# Side-chain changes in a minibinder against a putative HTH-type transcriptional regulator

The target is a putative HTH-type transcriptional regulator.

Target sequence: MRSLTAIASALGTSAQALMAAAEANVPLVEPVSVVRHDTVAVDSPGGSVRSLVRGARAMLPSEYTGAPASFHDYFQHDGEEFVYVVSGRIEVDVDGVLHTVAAGESVYYAGGVRHRWRGLDGEQVRLVVVQQNA

Starting binder sequence: MIEERDKILSKILNEAMKKNPDISPGGALQLLRIAAFLQVVIEDEETFEEEARKVIEAAAEALQ

Computed backbone of the complex, before any changes:
Amino acid sequence: MRSLTAIASALGTSAQALMAAAEANVPLVEPVSVVRHDTVAVDSPGGSVRSLVRGARAMLPSEYTGAPASFHDYFQHDGEEFVYVVSGRIEVDVDGVLHTVAAGESVYYAGGVRHRWRGLDGEQVRLVVVQQNA
Amino acid sequence: MIEERDKILSKILNEAMKKNPDISPGGALQLLRIAAFLQVVIEDEETFEEEARKVIEAAAEALQ
């Protein structure tokens, strides 16, 4: 996994602004945030993911709709992560150990632990993922 | 202004995913996190889209 510093270095001028913001700890914009149906979203393998909060917060909840049938490369980040399965089933690979997680179940892993998941039942998968903003 | 930034960021993110189809679901979420930072740290509305695009495109290339 690549660091924010490596990304910022690729962009020169933007790197200075990004580094200053990261070091200054971005403050919360408002204490209450209600997200309805529209937020920043992006297509992802097997579906899409959208943020469930606006701005940079201590907790970063997101919603995946769909999941790929095959694993992609491992992902790794400093913050801890919590995954709750709203519907469908996933297989989660946490540092090489596989876990089947079904609707109503969850999995947690500490920061720095490599992970990846895949969907087991097609496009029925829906996940809530909360990452610690580390 | 915030709603307008959401639309700009979503457009940029989806374009980046199309250009970099090997990005994992975790990578897509990482791009979303980067977009969240950019939304707060870029102060100039007139340069917002240009600056955000540069960062997100570089991040996507690094993540694939």

All structures and outcomes described here come from computed predictions, not from measurement.

## Arg33→Phe

The Arg33→Phe candidate's predicted grip on the target is looser than that of the starting design. In binder helix 2, Arg33 rests against target Leu60 and hydrogen-bonds to target Gln131 and Asn133. A phenyl ring cannot make these bonds, which may explain the loss, although the candidate cannot be placed reliably on the target.

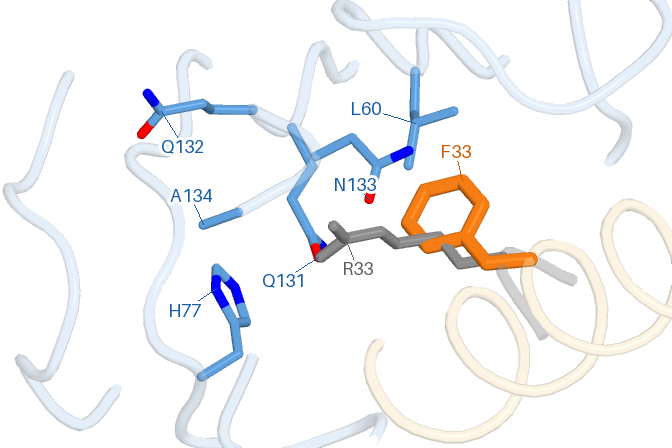
Arg33→Phe, with the old side chain in gray, the new one in orange, and target residues including Leu60, Gln131 and Asn133 in blue. Dashes in these pictures mark polar contacts in a single prediction; a bond that most other predictions lack is treated as absent in the text.

## Met17→Leu

The binder is modified through Met17→Leu, and its predicted affinity falls. Met17, in helix 1, lies against target Val42. Branched leucine may fit there less well than flexible methionine, but the new complex is too uncertain to confirm this.

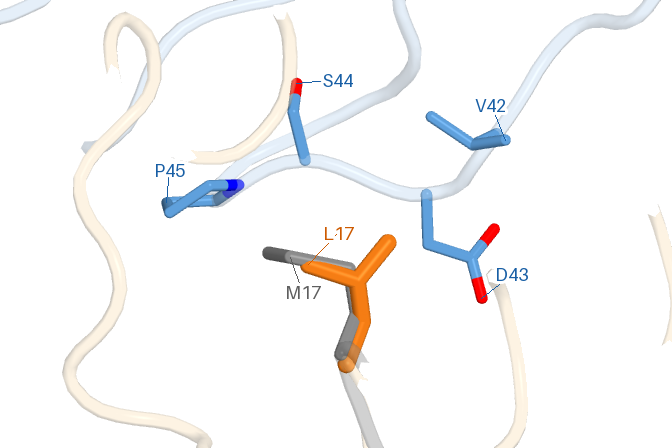
Met17→Leu beside target Val42, Ser44 and Pro45.

## Asn14→Gln and Glu51→Ala

Together, Asn14→Gln and Glu51→Ala appear detrimental to predicted binding. Asn14, in helix 1, touches target Val42 and hydrogen-bonds to the backbone of target Asp43, whereas Glu51 in helix 3 has no stable target contact. A longer amide might misalign that bond, but no dependable binding geometry emerges and neither change is tested alone.

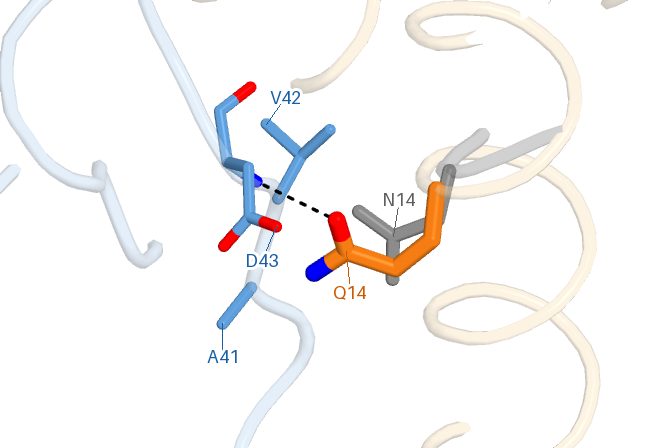
Asn14→Gln beside target Ala41, Val42 and Asp43.

## Lys11→Arg and Ala36→Asn

Built from the starting design, the candidate with Lys11→Arg and Ala36→Asn is predicted to be the stronger binder. Ala36, in helix 2, only grazes target Gly55 and Ala56; asparagine settles against Gly55 and hydrogen-bonds to target Ser51. Binder Pro25 also gains contact with target Trp117. Position 11, in helix 1, holds no lasting contact with either side chain, so Asn36 is the likelier contributor, though unproven. Both changes enter the running best.

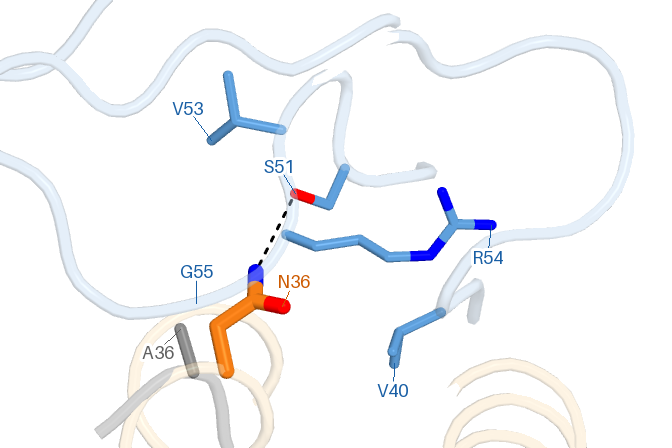
Ala36→Asn beside target Ser51, Arg54 and Gly55.

## Ala28→Met

The Ala28→Met candidate is computed to bind more strongly than the running best. Alanine at this helix 2 position reaches only target Ser44, while methionine also covers target Val42 and Val49. Binder Leu29 gains target Val129, and binder Gln39 bonds to the backbone of target Gly55. Burial of the nonpolar strand surface plausibly outweighs the losses, which include hydrogen bonds from binder Pro25 and Arg33 to target Tyr64 and Gln131, respectively. Met28 is kept.

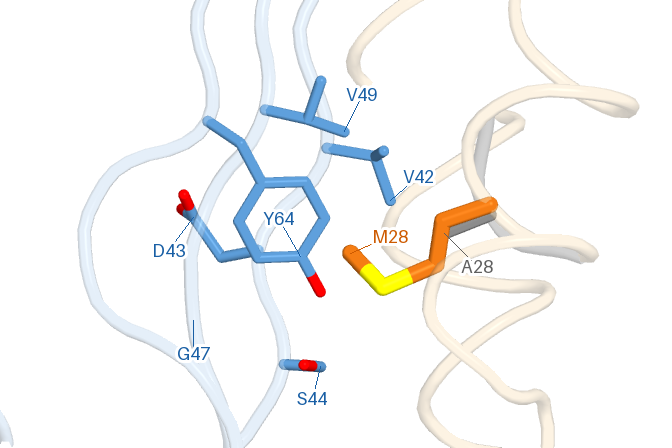
Ala28→Met beside target Val42, Ser44 and Val49.

## Gly27→Thr

With Gly27→Thr, the modelled grip is looser than before. Threonine, like glycine at this helix 2 site, merely brushes target Phe75. New contacts form elsewhere, but binder Met28 loses target Val42, suggesting that the added side chain shifts the helix unfavorably.

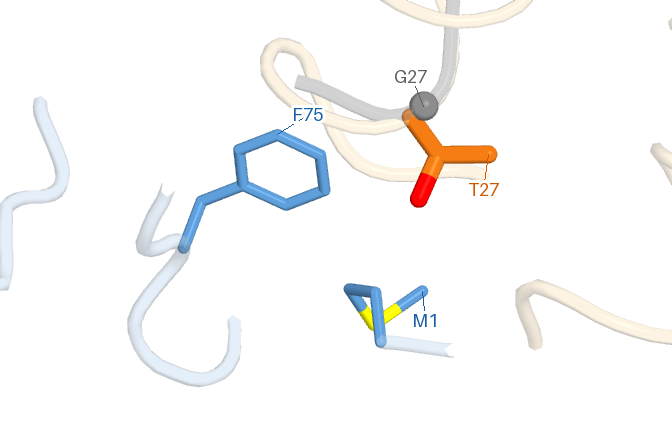
Gly27→Thr beside target Met1 and Phe75.

## Ile23→Val

When the binder is modified through Ile23→Val, its predicted affinity holds steady. Either side chain at this loop position only skims target His72, so the shortening probably costs little. The running best retains Ile23.

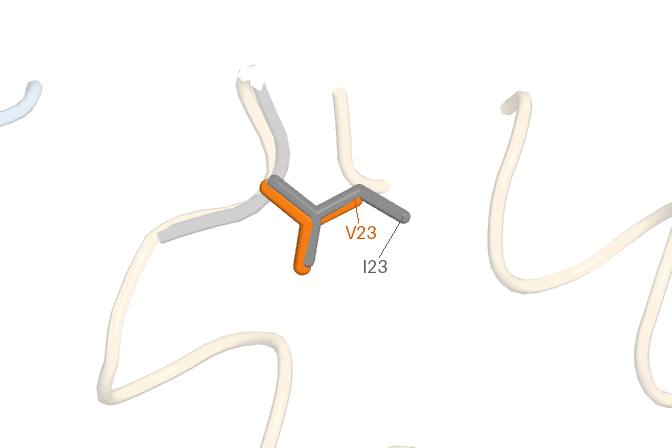
Ile23→Val, with no target residue near enough to be drawn.

## Phe37→Thr

Phe37→Thr appears beneficial to predicted binding. In helix 2, phenylalanine leans on target Ala22, whereas threonine meets target Met19. The smaller side chain may sit more comfortably against this helical part of the target, though the exchange of contacts alone does not explain the gain. Thr37 is carried forward.

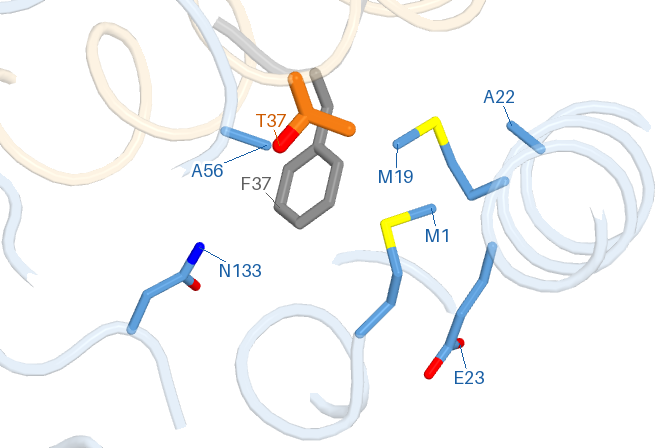
Phe37→Thr beside target Met19, Ala22 and Glu23.

## Leu29→Met and Ala35→Phe

Built from the running best, the candidate with Leu29→Met and Ala35→Phe is expected to be the weaker binder. Both sites lie in helix 2. Methionine trades leucine's contact with target Trp117 for target Tyr64, Glu81, Val129 and Gln131. Phenylalanine finds no stable partner where alanine grazed target Val40. Helix 1 loses contacts, including the bond from Ser10 to the backbone of target Ala41, which may outweigh the additions. Either change could be responsible.

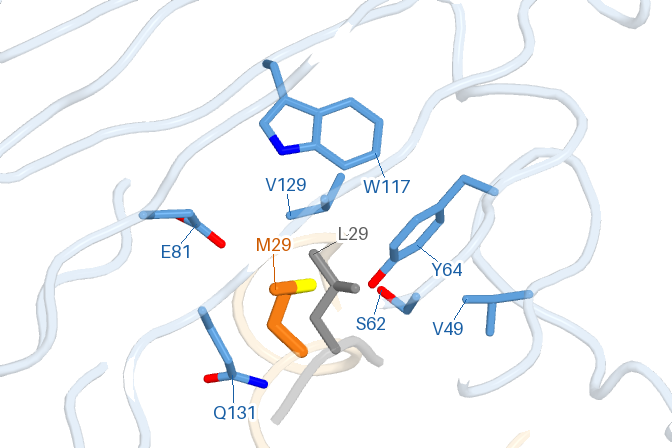
Leu29→Met beside target Tyr64, Trp117, Val129 and Gln131.

## Leu32→Phe

The Leu32→Phe candidate is predicted to bind far less strongly than the running best. Leu32, in helix 2, nestles among target Val40, Val49, Arg50 and Ser51. Phenylalanine exchanges Val40 for target Val42, and binder Asp6 and Leu9 also lose Val40. The ring seems too bulky for this site and may displace helix 1.

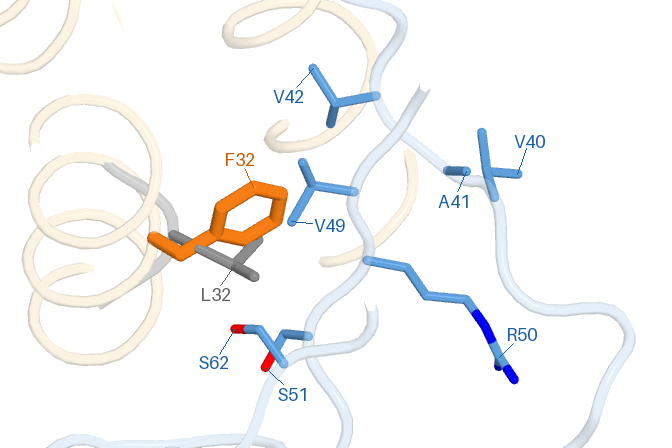
Leu32→Phe beside target Val40, Val42, Val49 and Ser51.

## Met17→Trp and Val41→Ile

With Met17→Trp and Val41→Ile, the computed grip is much looser than before. Binder position 17 moves from target Val42 to Ser44 and Pro45, while binder Met28 loses Ser44. In helix 2, position 41 keeps target Ala22 but swaps target Val26 for Leu18. Tryptophan may crowd Met28, and a preference for methionine would agree with Met17→Leu, but the isoleucine's share is unknown.

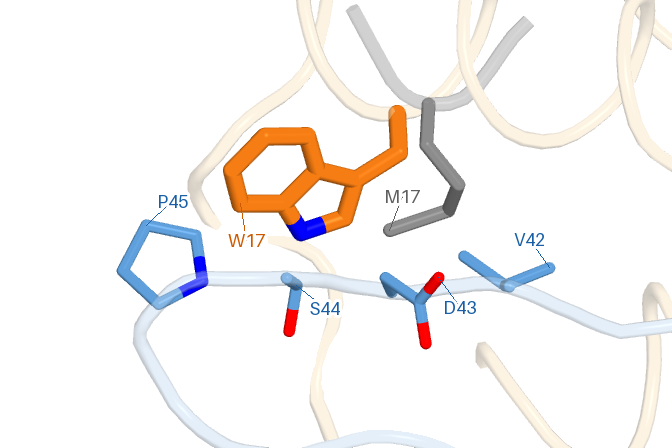
Met17→Trp beside target Val42, Ser44 and Pro45.

## Asp6→Glu

The binder is modified through Asp6→Glu, and its expected affinity stays about level. Both acids at this helix 1 position touch target Thr39 and Val40 and form a salt bridge with target Arg54. The extra length seems tolerated, although binder Ile2 loses Arg54. The change is not adopted.

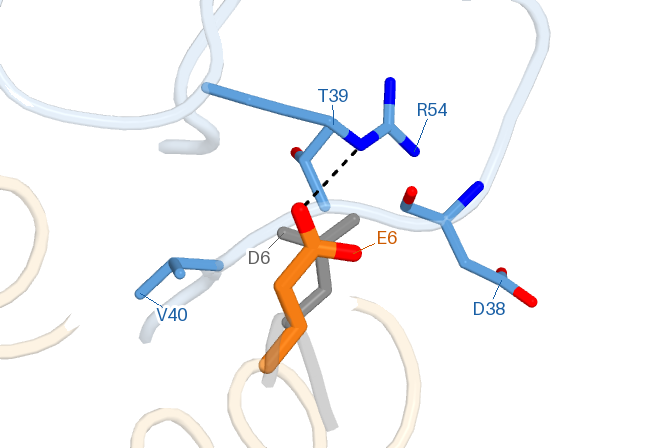
Asp6→Glu beside target Thr39, Val40 and Arg54.

## Leu38→Lys

Leu38→Lys appears detrimental to modelled binding. Leucine, in helix 2, lightly touches target Met19; lysine has no persistent partner, and binder Val41 loses target Ala22. A charge may be unwelcome beside this nonpolar patch.

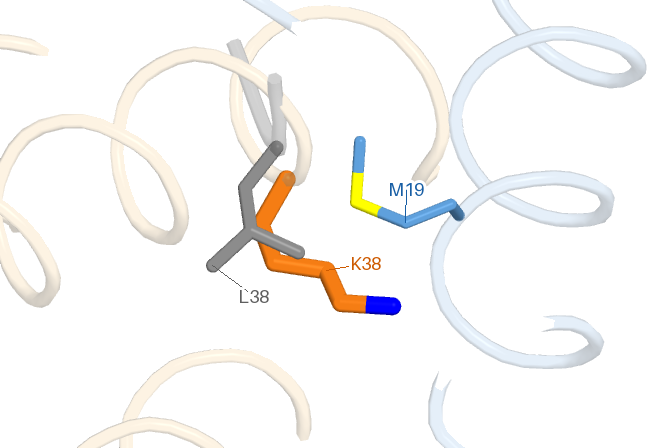
Leu38→Lys beside target Met19.

## Gly26→Trp

Derived from the running best, the Gly26→Trp candidate is predicted to be much the weaker binder. Glycine, early in helix 2, scarcely reaches target Phe75, while tryptophan presses on both Phe75 and target His77. However, binder Gln30 and Leu63 lose Phe75, and binder Leu32 loses target Ser51. The indole probably makes its contacts at the expense of existing packing.

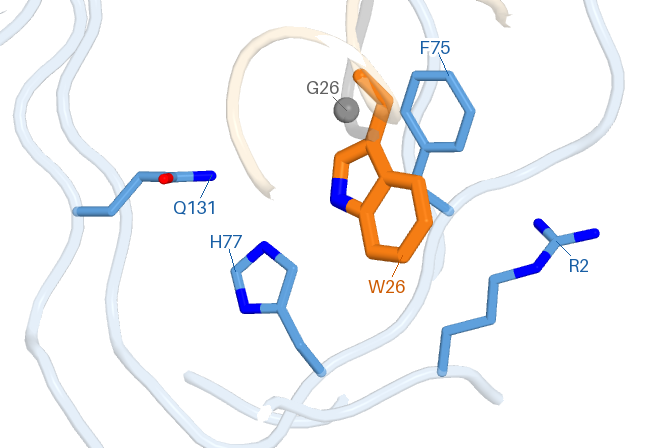
Gly26→Trp beside target Phe75 and His77.

## Gly27→Gln

The Gly27→Gln candidate is computed to bind less strongly than the running best. Glutamine lies against target Phe75, which glycine only brushes, but Leu63 in binder helix 3 loses both Phe75 and target Ile7. Taken with Gly27→Thr, this suggests that there is little room here for a side chain.

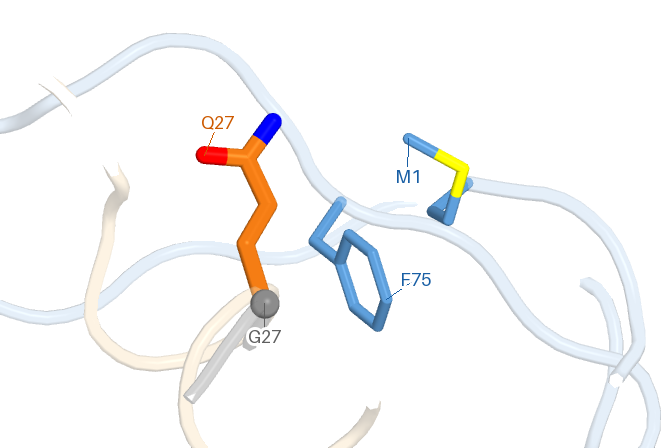
Gly27→Gln beside target Met1 and Phe75.

## Ala35→Glu

The Ala35→Glu candidate's predicted grip is looser than before. Glutamate gives up alanine's faint contact with target Val40 and gains no steady replacement. Helix 1 makes some new contacts, but its Ile2 loses target Arg54 and its Asp6 loses target Thr39 and Val40. As the candidate containing Phe35 also suggests, a larger residue here may disturb the seating of that helix.

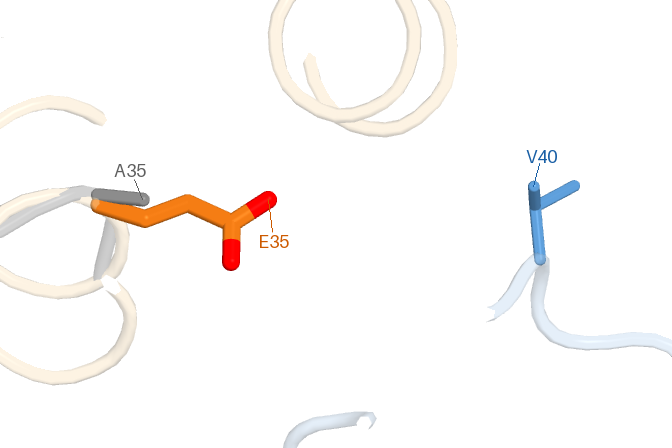
Ala35→Glu beside target Val40.

## Asp6→Ser

When the binder is modified through Asp6→Ser, its predicted affinity rises. Serine keeps target Thr39 and Val40 but gives up the salt bridge with target Arg54. Binder Val40 gains target Gly55, while binder Glu3 approaches the like-charged target Asp38. These contacts do not readily explain the gain; a small neutral residue may simply be easier to bury than either acid. Ser6 joins the running best.

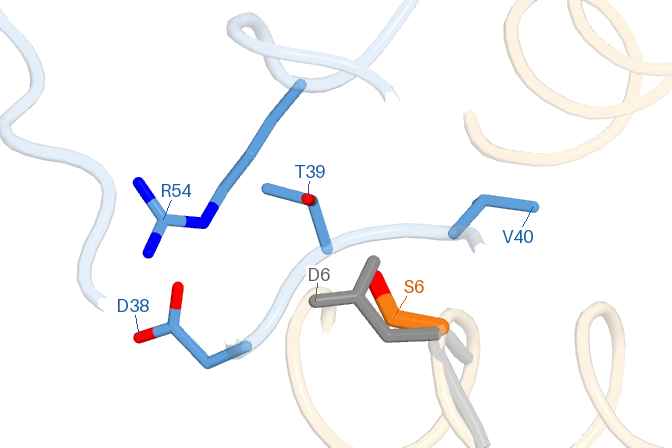
Asp6→Ser beside target Asp38, Thr39, Val40 and Arg54.

## Ser10→Arg and Val41→Glu

In combination, Ser10→Arg and Val41→Glu appear detrimental to computed binding. In helix 1, arginine replaces serine's bond to the backbone of target Ala41 with bonds to the backbones of target His37 and Thr39. Glutamate leaves valine's partner, target Ala22, and hardly reaches target Asn25. Binder Asn14 and Thr37 lose target Val42 and Met19, respectively. Lost packing may outweigh the new bonds, but the two changes cannot be separated.

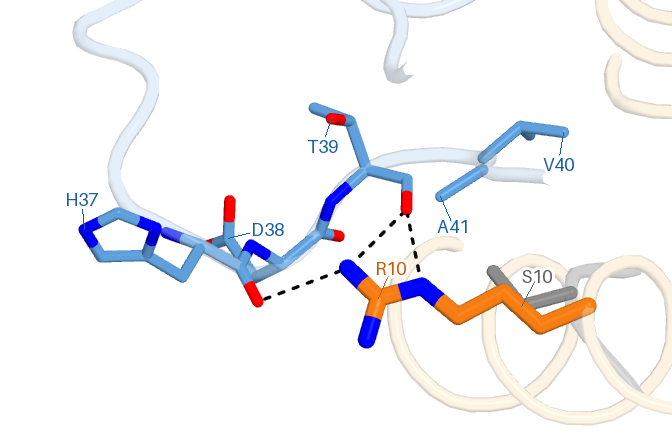
Ser10→Arg beside target His37, Thr39 and Ala41.

## The final design and the target's preferences

The best design overall carries Asp6→Ser, Lys11→Arg, Ala28→Met, Ala36→Asn and Phe37→Thr. It is predicted to bind far better than the starting design, with a confidently modelled interface.

Final binder sequence: MIEERSKILSRILNEAMKKNPDISPGGMLQLLRIANTLQVVIEDEETFEEEARKVIEAAAEALQ

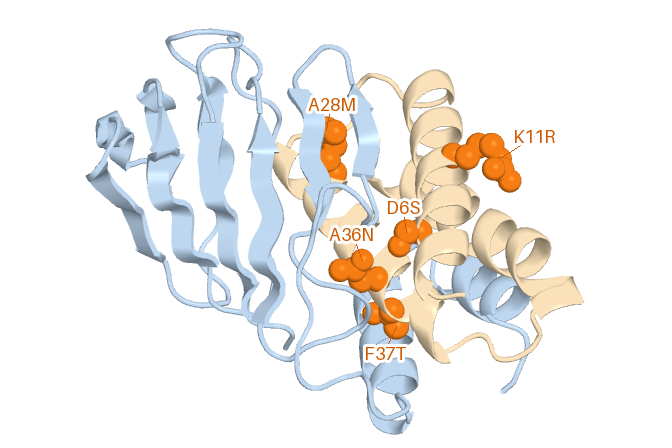
The final complex, with the target in pale blue, the binder in pale orange and the side chains that differ from the start as orange spheres.

The predictions favor a binder that covers target Val40, Val42 and Val49 with nonaromatic, hydrophobic side chains, supplied by Leu9, Leu13, Met17, Met28 and Leu32. Binder Pro25 and Leu29 extend this packing to target Tyr64 and Trp117. Polar binder residues flank it: Ser10, Asn14 and Gln39 bond to the target backbone, Asn36 bonds to target Ser51, and Arg33 pairs with target Glu23 and Asn133.

Small residues are preferred at several binder sites, with serine at 6, glycine at 26 and 27, alanine at 35 and threonine at 37. The predictions disfavor the aromatic replacements at binder positions 26, 32 and 33, leucine at 17, glutamate at 35 and lysine at 38. They reward added bulk where it appears to fill open space, as at 28 and 36, and penalize it where it appears to displace packing around target Val40 or Phe75.